Nanobody variants against a Nocardioides dehydratase

The target is a dehydratase from unclassified Nocardioides.

Target sequence: MIAADLAPGAVLSLECPTITRTALALYAGASGDHNPVHIDIDACRAVGIDDVFAHGMLSMAYLGRLLTDSFPQQSVRSFEVRFTAITPVNASPTCHATVTDVEDGHAHLDLSVQLPDGTETLRGRAVVSLP

Starting nanobody, numbered sequentially along the chain: DVQLQESGGGLVQAGGSLRLSCAASGSTFSEGRSGWWRQAPGKEREFVARIRNDNIKLLADSVKGRFTISIDSAENTLALQMNRLKPEDTAVYYCFAEEGTEYWGQGTQVTVSS

Backbone model:
Amino acid sequence: MIAADLAPGAVLSLECPTITRTALALYAGASGDHNPVHIDIDACRAVGIDDVFAHGMLSMAYLGRLLTDSFPQQSVRSFEVRFTAITPVNASPTCHATVTDVEDGHAHLDLSVQLPDGTETLRGRAVVSLP
Amino acid sequence: DVQLQESGGGLVQAGGSLRLSCAASGSTFSEGRSGWWRQAPGKEREFVARIRNDNIKLLADSVKGRFTISIDSAENTLALQMNRLKPEDTAVYYCFAEEGTEYWGQGTQVTVSS
Repeated sequence: MIAADLAPGAVLSLECPTITRTALALYAGASGDHNPVHIDIDACRAVGIDDVFAHGMLSMAYLGRLLTDSFPQQSVRSFEVRFTAITPVNASPTCHATVTDVEDGHAHLDLSVQLPDGTETLRGRAVVSLP
Repeated sequence: DVQLQESGGGLVQAGGSLRLSCAASGSTFSEGRSGWWRQAPGKEREFVARIRNDNIKLLADSVKGRFTISIDSAENTLALQMNRLKPEDTAVYYCFAEEGTEYWGQGTQVTVSS
């Protein structure tokens, strides 16, 4: 390539598939996180929660996918996230990685996951090495 | 074997819109990375946008919020919807696709008048 496509201000995004009840059930099996609040609406209501909601790690997994589909896996030097809101069942989140700086062959990324109404459910940072 | 052809360029007034298309023969856009670069006279090529698997997108700071990139798998075309165009967007726009090797189109001129 004549010029790098990653420059400060550039935004990577991944539109996540709708997080259906089926998706949560499959993820619970695959992840081993069988907490009933992600699967069983009756269990949720017994403790005052209106409906099931996504595992926080599922949203982190989508951010991870954005990075590994955009960069070689071994190029991801650091990846840290903080959960900031619940992801309801049937949400269609969008992952974002914004390039904040490119220095010494590394891109620094601010990460977020947002719901269609603008609610931020995850915030984070990553550093990726560039070829 | 892969050949790319851009279309949809032209002259538009500032604030207007254009939609560029890139048709491919000999490959599909669905598996690799594809996108758009642009070159204004006397300047180096500038990255505009790329897409992979129709849902992983990268947009340059200069165009985010104004341009949208998409793949039409049924038509095997790559599209760049350009809204709220500015004179600074004036350039030759090149389609690219990556399938082991980089392939480039011949370019289509976009001219934004004030």

All structures and effects on binding here come from a model, and none has been measured.

Variant 1. What does D54Y, an aromatic ring in place of an acid in the binder's CDR2, do to the starting design? Prediction: The two perform about equally in silico. Neither Asp54 nor Tyr54 makes a lasting contact with the target. The neighbouring binder residue Asn55 gains a hydrogen bond to the backbone of target Glu15, without evident benefit. The starting design remains the current lead.

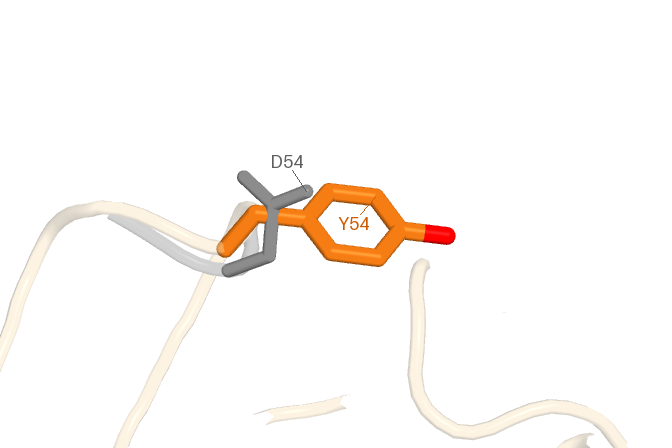
Close-up of D54Y, with the old side chain gray and the new one orange; target residues, blue in close-ups, are too distant to be drawn here. Only one of the repeated predictions is pictured each time, with dashes for its possible hydrogen bonds; a bond that most other predictions lack is treated as absent in the text.

Variant 2. How does L58M, also in CDR2, compare with the current lead? Prediction: It underperforms in silico and is dropped. Binder Leu58 nestles against target Asp5, Leu6, Ala10, Val11 and Leu12, whereas methionine keeps only Asp5, Leu6 and Leu12. The binder also loses Asn55's backbone hydrogen bond and Lys57's salt bridge to target Glu15, along with Lys64's hydrogen bond to target Gly9. Both side chains are hydrophobic, so leucine's branched shape probably matters.

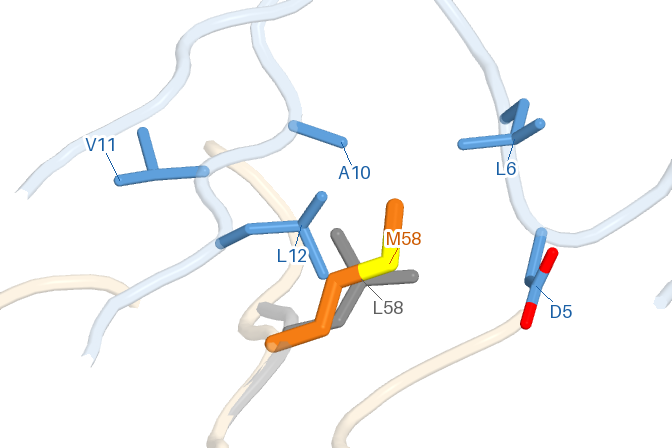
L58M among target Asp5, Leu6, Ala10, Val11 and Leu12.

Variant 3. What follows from R52N, which trades a long, positive CDR2 side chain for a short amide? Prediction: The modelled interface improves. Binder Arg52 donates a hydrogen bond to the backbone of target Asp69, which Asn52 only grazes. Binder Ile56 now reaches target Leu66, while binder Asn55 loses its hold on target Leu14 and Glu15, and binder Asp54 ends up near the like-charged Asp69. The new hydrophobic contact may outweigh these costs, though the evidence is mixed. R52N is carried forward.

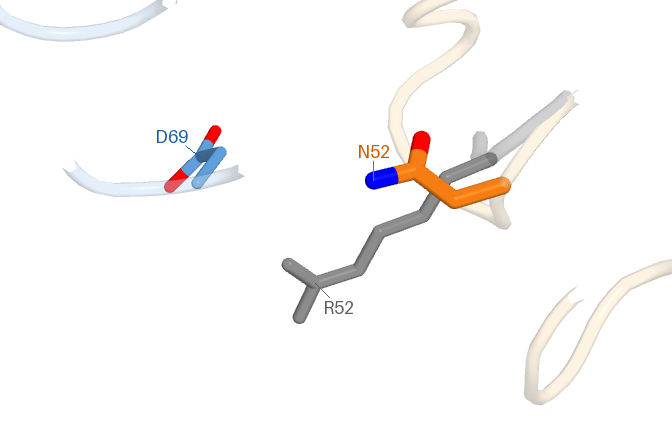
R52N beside target Asp69.

Variant 4. What is the effect of shortening another CDR2 arginine with R50S? Prediction: The variant is level with the current lead in silico. Binder Arg50 forms a salt bridge with target Asp5, which serine hardly reaches. Meanwhile, binder Leu58 picks up target Ile2, and binder Glu98 hydrogen-bonds to the backbone of target Met1. These gains may offset the lost charge pair. Arg50 stays.

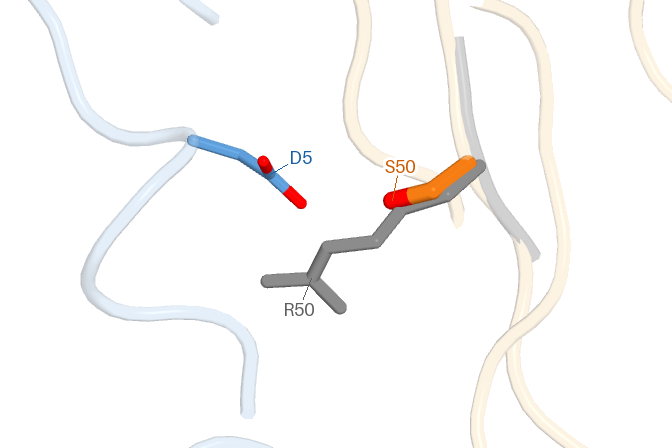
R50S beside target Asp5.

Variant 5. How does the design respond to L58P? Prediction: The modelled interface deteriorates sharply. Binder Leu58 fills the patch around target Leu6, Ala10 and Leu12, but the proline variant cannot be placed reliably on the target. Proline has less reach and constrains the backbone, so it plausibly disturbs both that packing and the flanking backbone hydrogen bonds from binder Lys57 and Leu59 to target Ser13 and Val11. Leu58 is retained.

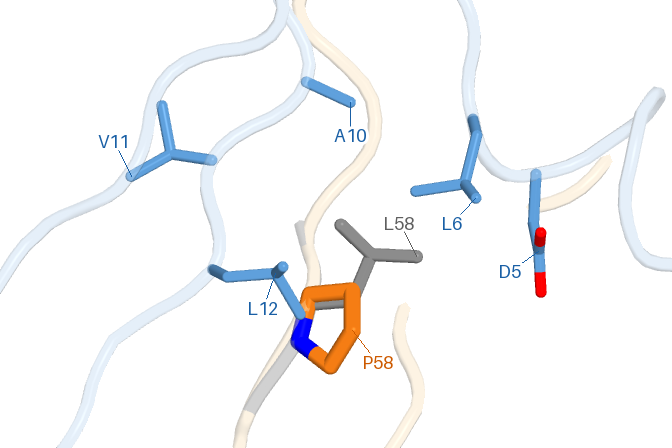
L58P laid onto the earlier design's pose, with target Asp5, Leu6, Ala10, Val11 and Leu12.

Variant 6. What happens with the paired CDR2 mutations D54Y/I56V? Prediction: This variant outperforms the current lead in silico and replaces it. Binder Asp54 holds a negative charge near target Asp69, whereas Tyr54 rests against that residue without the repulsion. The smaller Val56 keeps isoleucine's contacts with target Leu14, Leu66 and Asp69, and binder Asn52 gains a hydrogen bond to the Asp69 backbone. Charge relief, a closer fit or both could be responsible. Neither mutation can take sole credit, since D54Y was tested alone only with Arg52 present.

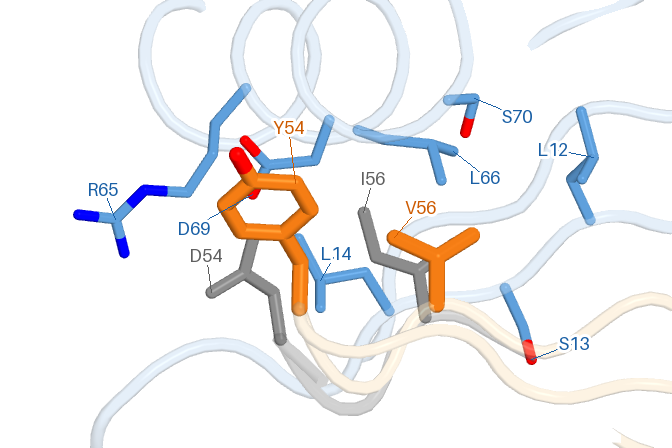
D54Y/I56V with surrounding target residues, including Leu14, Leu66 and Asp69.

Variant 7. What comes of removing a CDR2 side chain with N55G? Prediction: The modelled interface is essentially unchanged. In the current lead, binder Asn55 merely brushes target Ser13 and Leu14, and glycine does the same. The amide therefore seems to contribute little in this setting. The mutation is not adopted.

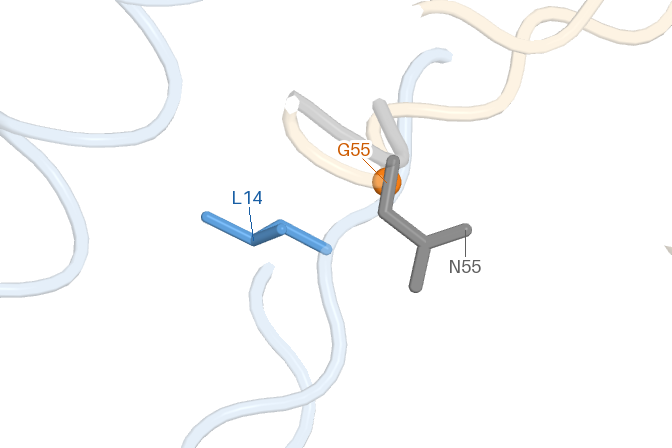
N55G next to target Leu14.

Variant 8. How does Y54M, a flexible chain in place of the ring, fare? Prediction: It roughly matches the current lead in silico. Binder Met54 lies against target Asp69 as tyrosine does, which suggests that this contact does not require an aromatic ring. Tyr54 is kept.

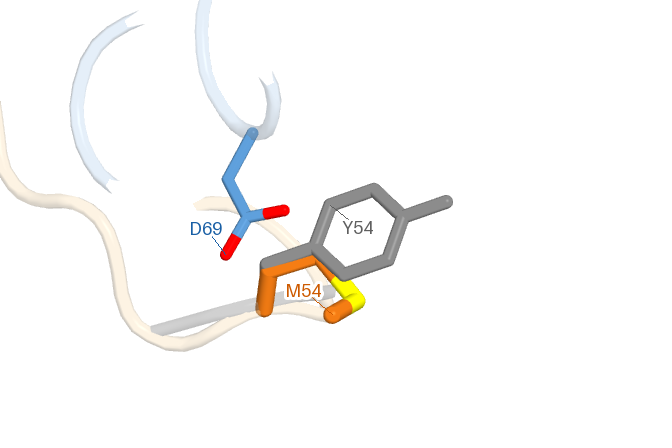
Y54M next to target Asp69.

Variant 9. What does L58V, an exchange of one branched hydrophobic residue for another, produce? Prediction: It underperforms by a wide margin in silico and is discarded. Binder Leu58 spans target Asp5, Leu6, Ala10, Val11 and Leu12, but with valine the model finds no dependable arrangement of the complex. Valine is a carbon shorter and branches nearer the backbone, so it probably cannot reach far enough into this patch.

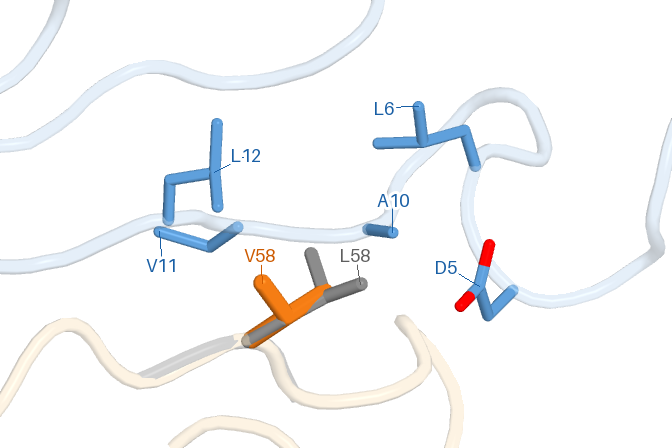
L58V superimposed on the earlier design's pose, among target Asp5, Leu6, Ala10, Val11 and Leu12.

Variant 10. Where does Y54V leave the design? Prediction: The modelled interface holds steady. Although much smaller than tyrosine, binder Val54 still sits against target Asp69. Binder Trp37, in the framework, adds a contact with target Met1 that brings no clear advantage. Size appears to matter little at position 54, and the current lead stands.

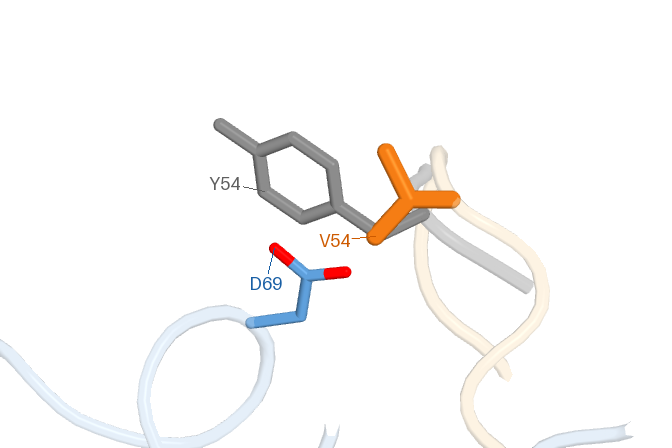
Y54V alongside target Asp69.

Variant 11. What results when V56S puts a small hydroxyl side chain into CDR2? Prediction: The modelled interface deteriorates severely. Binder Val56 touches Leu14 on a target strand and Leu66 and Asp69 on a target helix, while the serine variant has no trustworthy placement. Both isoleucine and valine are accommodated here, so the two target leucines likely need a nonpolar partner to cover them. Val56 stays.

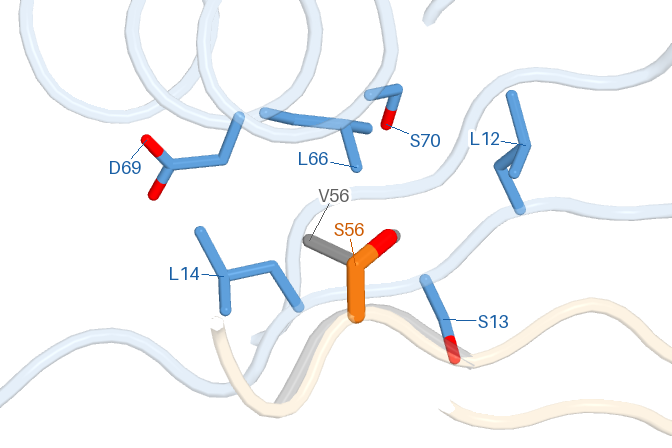
V56S laid onto the earlier design's pose, with target residues including Leu14, Leu66 and Asp69.

Variant 12. How does L59W, at the end of CDR2, compare? Prediction: The tryptophan variant underperforms in silico. Binder Leu59 and Trp59 both make a backbone-to-backbone hydrogen bond with target Val11, so the contacts do not explain the decline. The current lead keeps Leu59.

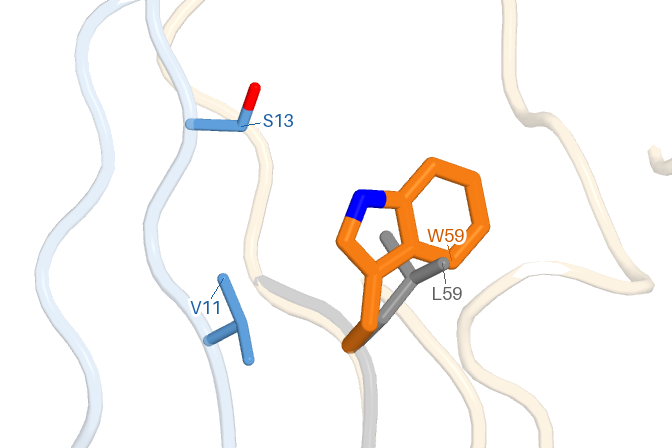
L59W with target Val11 and Ser13.

Variant 13. What is the outcome of changing two adjacent residues with L58Y/L59D? Prediction: In silico, the pair underperforms heavily. In the current lead, binder Leu58 sits against target Leu6 and Leu12, among others, and binder Leu59 pairs with the backbone of target Val11. The variant cannot be positioned with confidence. Tyrosine may be too bulky, and aspartate is generally poor at forming strands, but their effects cannot be separated here. Neither is carried forward.

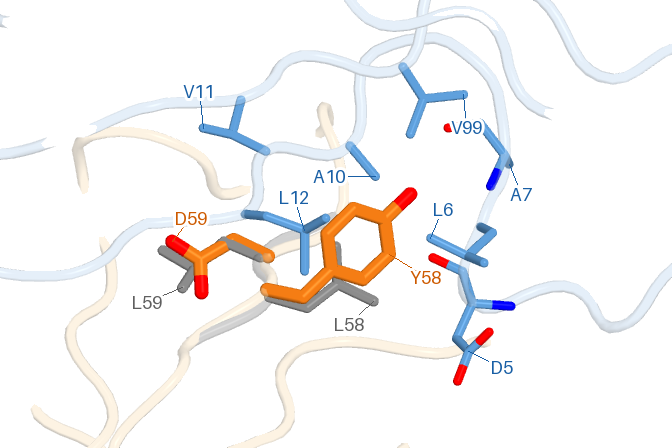
L58Y/L59D overlaid on the earlier design's pose, with target residues including Leu6, Ala10, Val11 and Leu12.

Variant 14. What does a small polar residue do in Y54T? Prediction: The modelled interface is about as good as before. Binder Thr54 preserves tyrosine's contact with target Asp69 and adds a hydrogen bond to it. Such a bond may yield little because both partners give up bonds to water in forming it. Tyr54 remains.

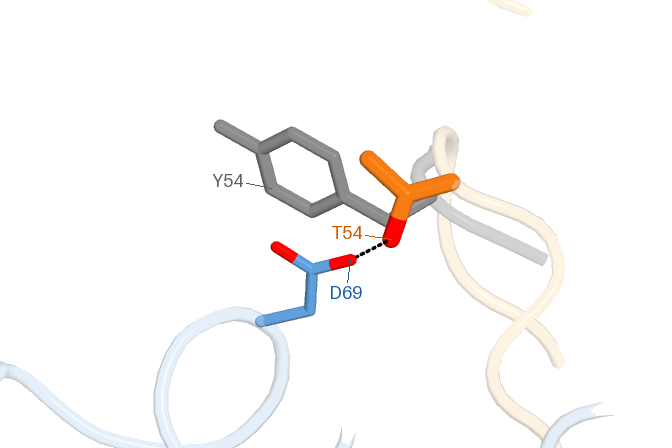
Y54T beside target Asp69.

Variant 15. What follows from adding a positive charge to CDR3 with T101R? Prediction: Performance in silico hardly moves. Neither Thr101 nor Arg101 of the binder engages the target consistently, so the charge presumably has no partner to act on. The mutation is left out.

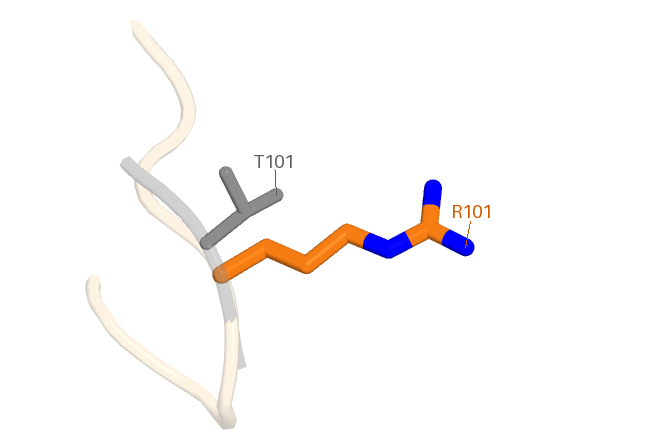
T101R, with no target residue near enough to be drawn.

Variant 16. How does the design respond to R33D, a charge reversal in CDR1? Prediction: It outperforms the current lead in silico. Binder Arg33 only skims target Asp5, and Asp33 likewise skims target Met1 and Ile2. The firmer contacts appear nearby: binder Arg50 settles against Met1 and Ile2, and binder Asn52 against Ile2, although binder Leu58 loses target Val11. Replacing the arginine may let the target's positively charged amino terminus approach more closely. R33D joins the current lead.

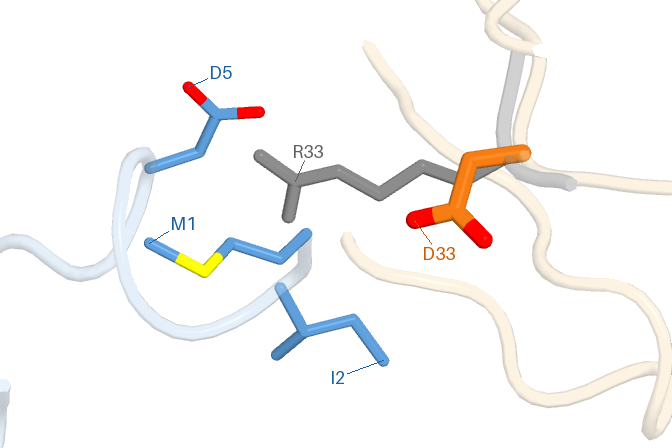
R33D with target Met1, Ile2 and Asp5.

Variant 17. What does L58G do in this background? Prediction: The modelled interface deteriorates drastically. Binder Leu58 contacts target Asp5, Leu6, Ala10 and Leu12, and with glycine no reliable complex emerges. Removing the side chain probably leaves the hydrophobic patch uncovered and loosens the binder strand. Leu58 is kept.

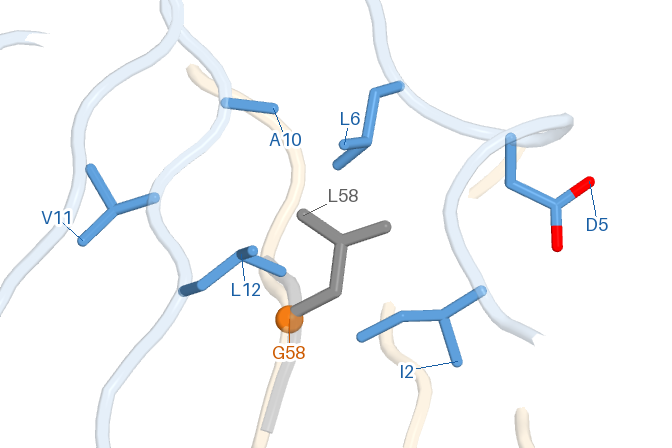
L58G laid onto the earlier design's pose, with target Ile2, Asp5, Leu6, Ala10, Val11 and Leu12.

Variant 18. What happens when N52L replaces an amide with a hydrocarbon of similar size? Prediction: The variant greatly underperforms in silico and is not adopted. Binder Asn52 touches target Ile2 and hydrogen-bonds to the backbone of target Asp69. Leucine keeps Ile2 and adds target Ser70, but loses that bond. Binder Arg50 and Val56 also lose Ile2, and binder Tyr54 loses Asp69. Binder Asn53 bonds to the Asp69 backbone instead and binder Asn55 meets target Leu14, yet these do not compensate. A short polar side chain seems to help seat the whole loop.

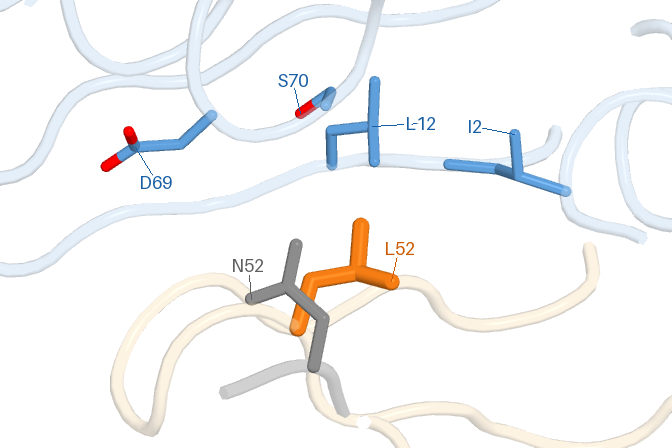
N52L among target Ile2, Leu12, Asp69 and Ser70.

The best design overall carries R33D/R52N/D54Y/I56V. It far outperforms the starting nanobody in silico, and its interface is predicted with confidence.

Final sequence: DVQLQESGGGLVQAGGSLRLSCAASGSTFSEGDSGWWRQAPGKEREFVARINNYNVKLLADSVKGRFTISIDSAENTLALQMNRLKPEDTAVYYCFAEEGTEYWGQGTQVTVSS

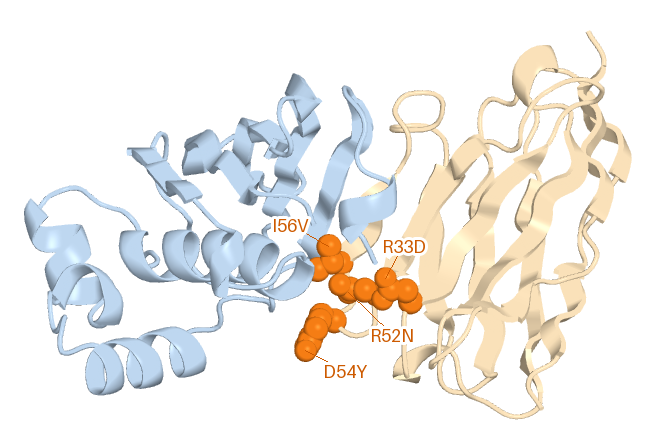
The whole final complex, with the target pale blue, the binder pale orange and the side chains of R33D/R52N/D54Y/I56V as orange spheres.

The predictions favor a binder whose CDR2 runs along a target strand, with the backbones of binder Lys57 and Leu59 paired to target Ser13 and Val11. Two hydrophobic side chains appear to anchor it. Binder position 58 calls for leucine against target Asp5, Leu6, Ala10 and Leu12. Position 56 calls for a compact nonpolar residue such as valine, which in the final design meets target Ile2, Leu66 and Asp69.

Around these anchors, the model prefers asparagine at binder position 52, bonded to the backbone of target Asp69, and aspartate over arginine at position 33. Tyrosine, methionine, valine and threonine, all uncharged, serve about equally at 54. Binder Phe47 and Arg50 meet target Asp5, binder Asp61 and Lys64 meet target Gly9, and binder Glu98 bonds to target Met1. Of these, only Arg50 was varied, and it tolerates serine. The mutations tried at 55 and 101 also make little difference.

The predictions argue against shortening or reshaping binder Leu58, and against serine at 56, leucine at 52 or tryptophan at 59. More tentatively, they favor keeping a negative charge away from position 54, where it would face target Asp69.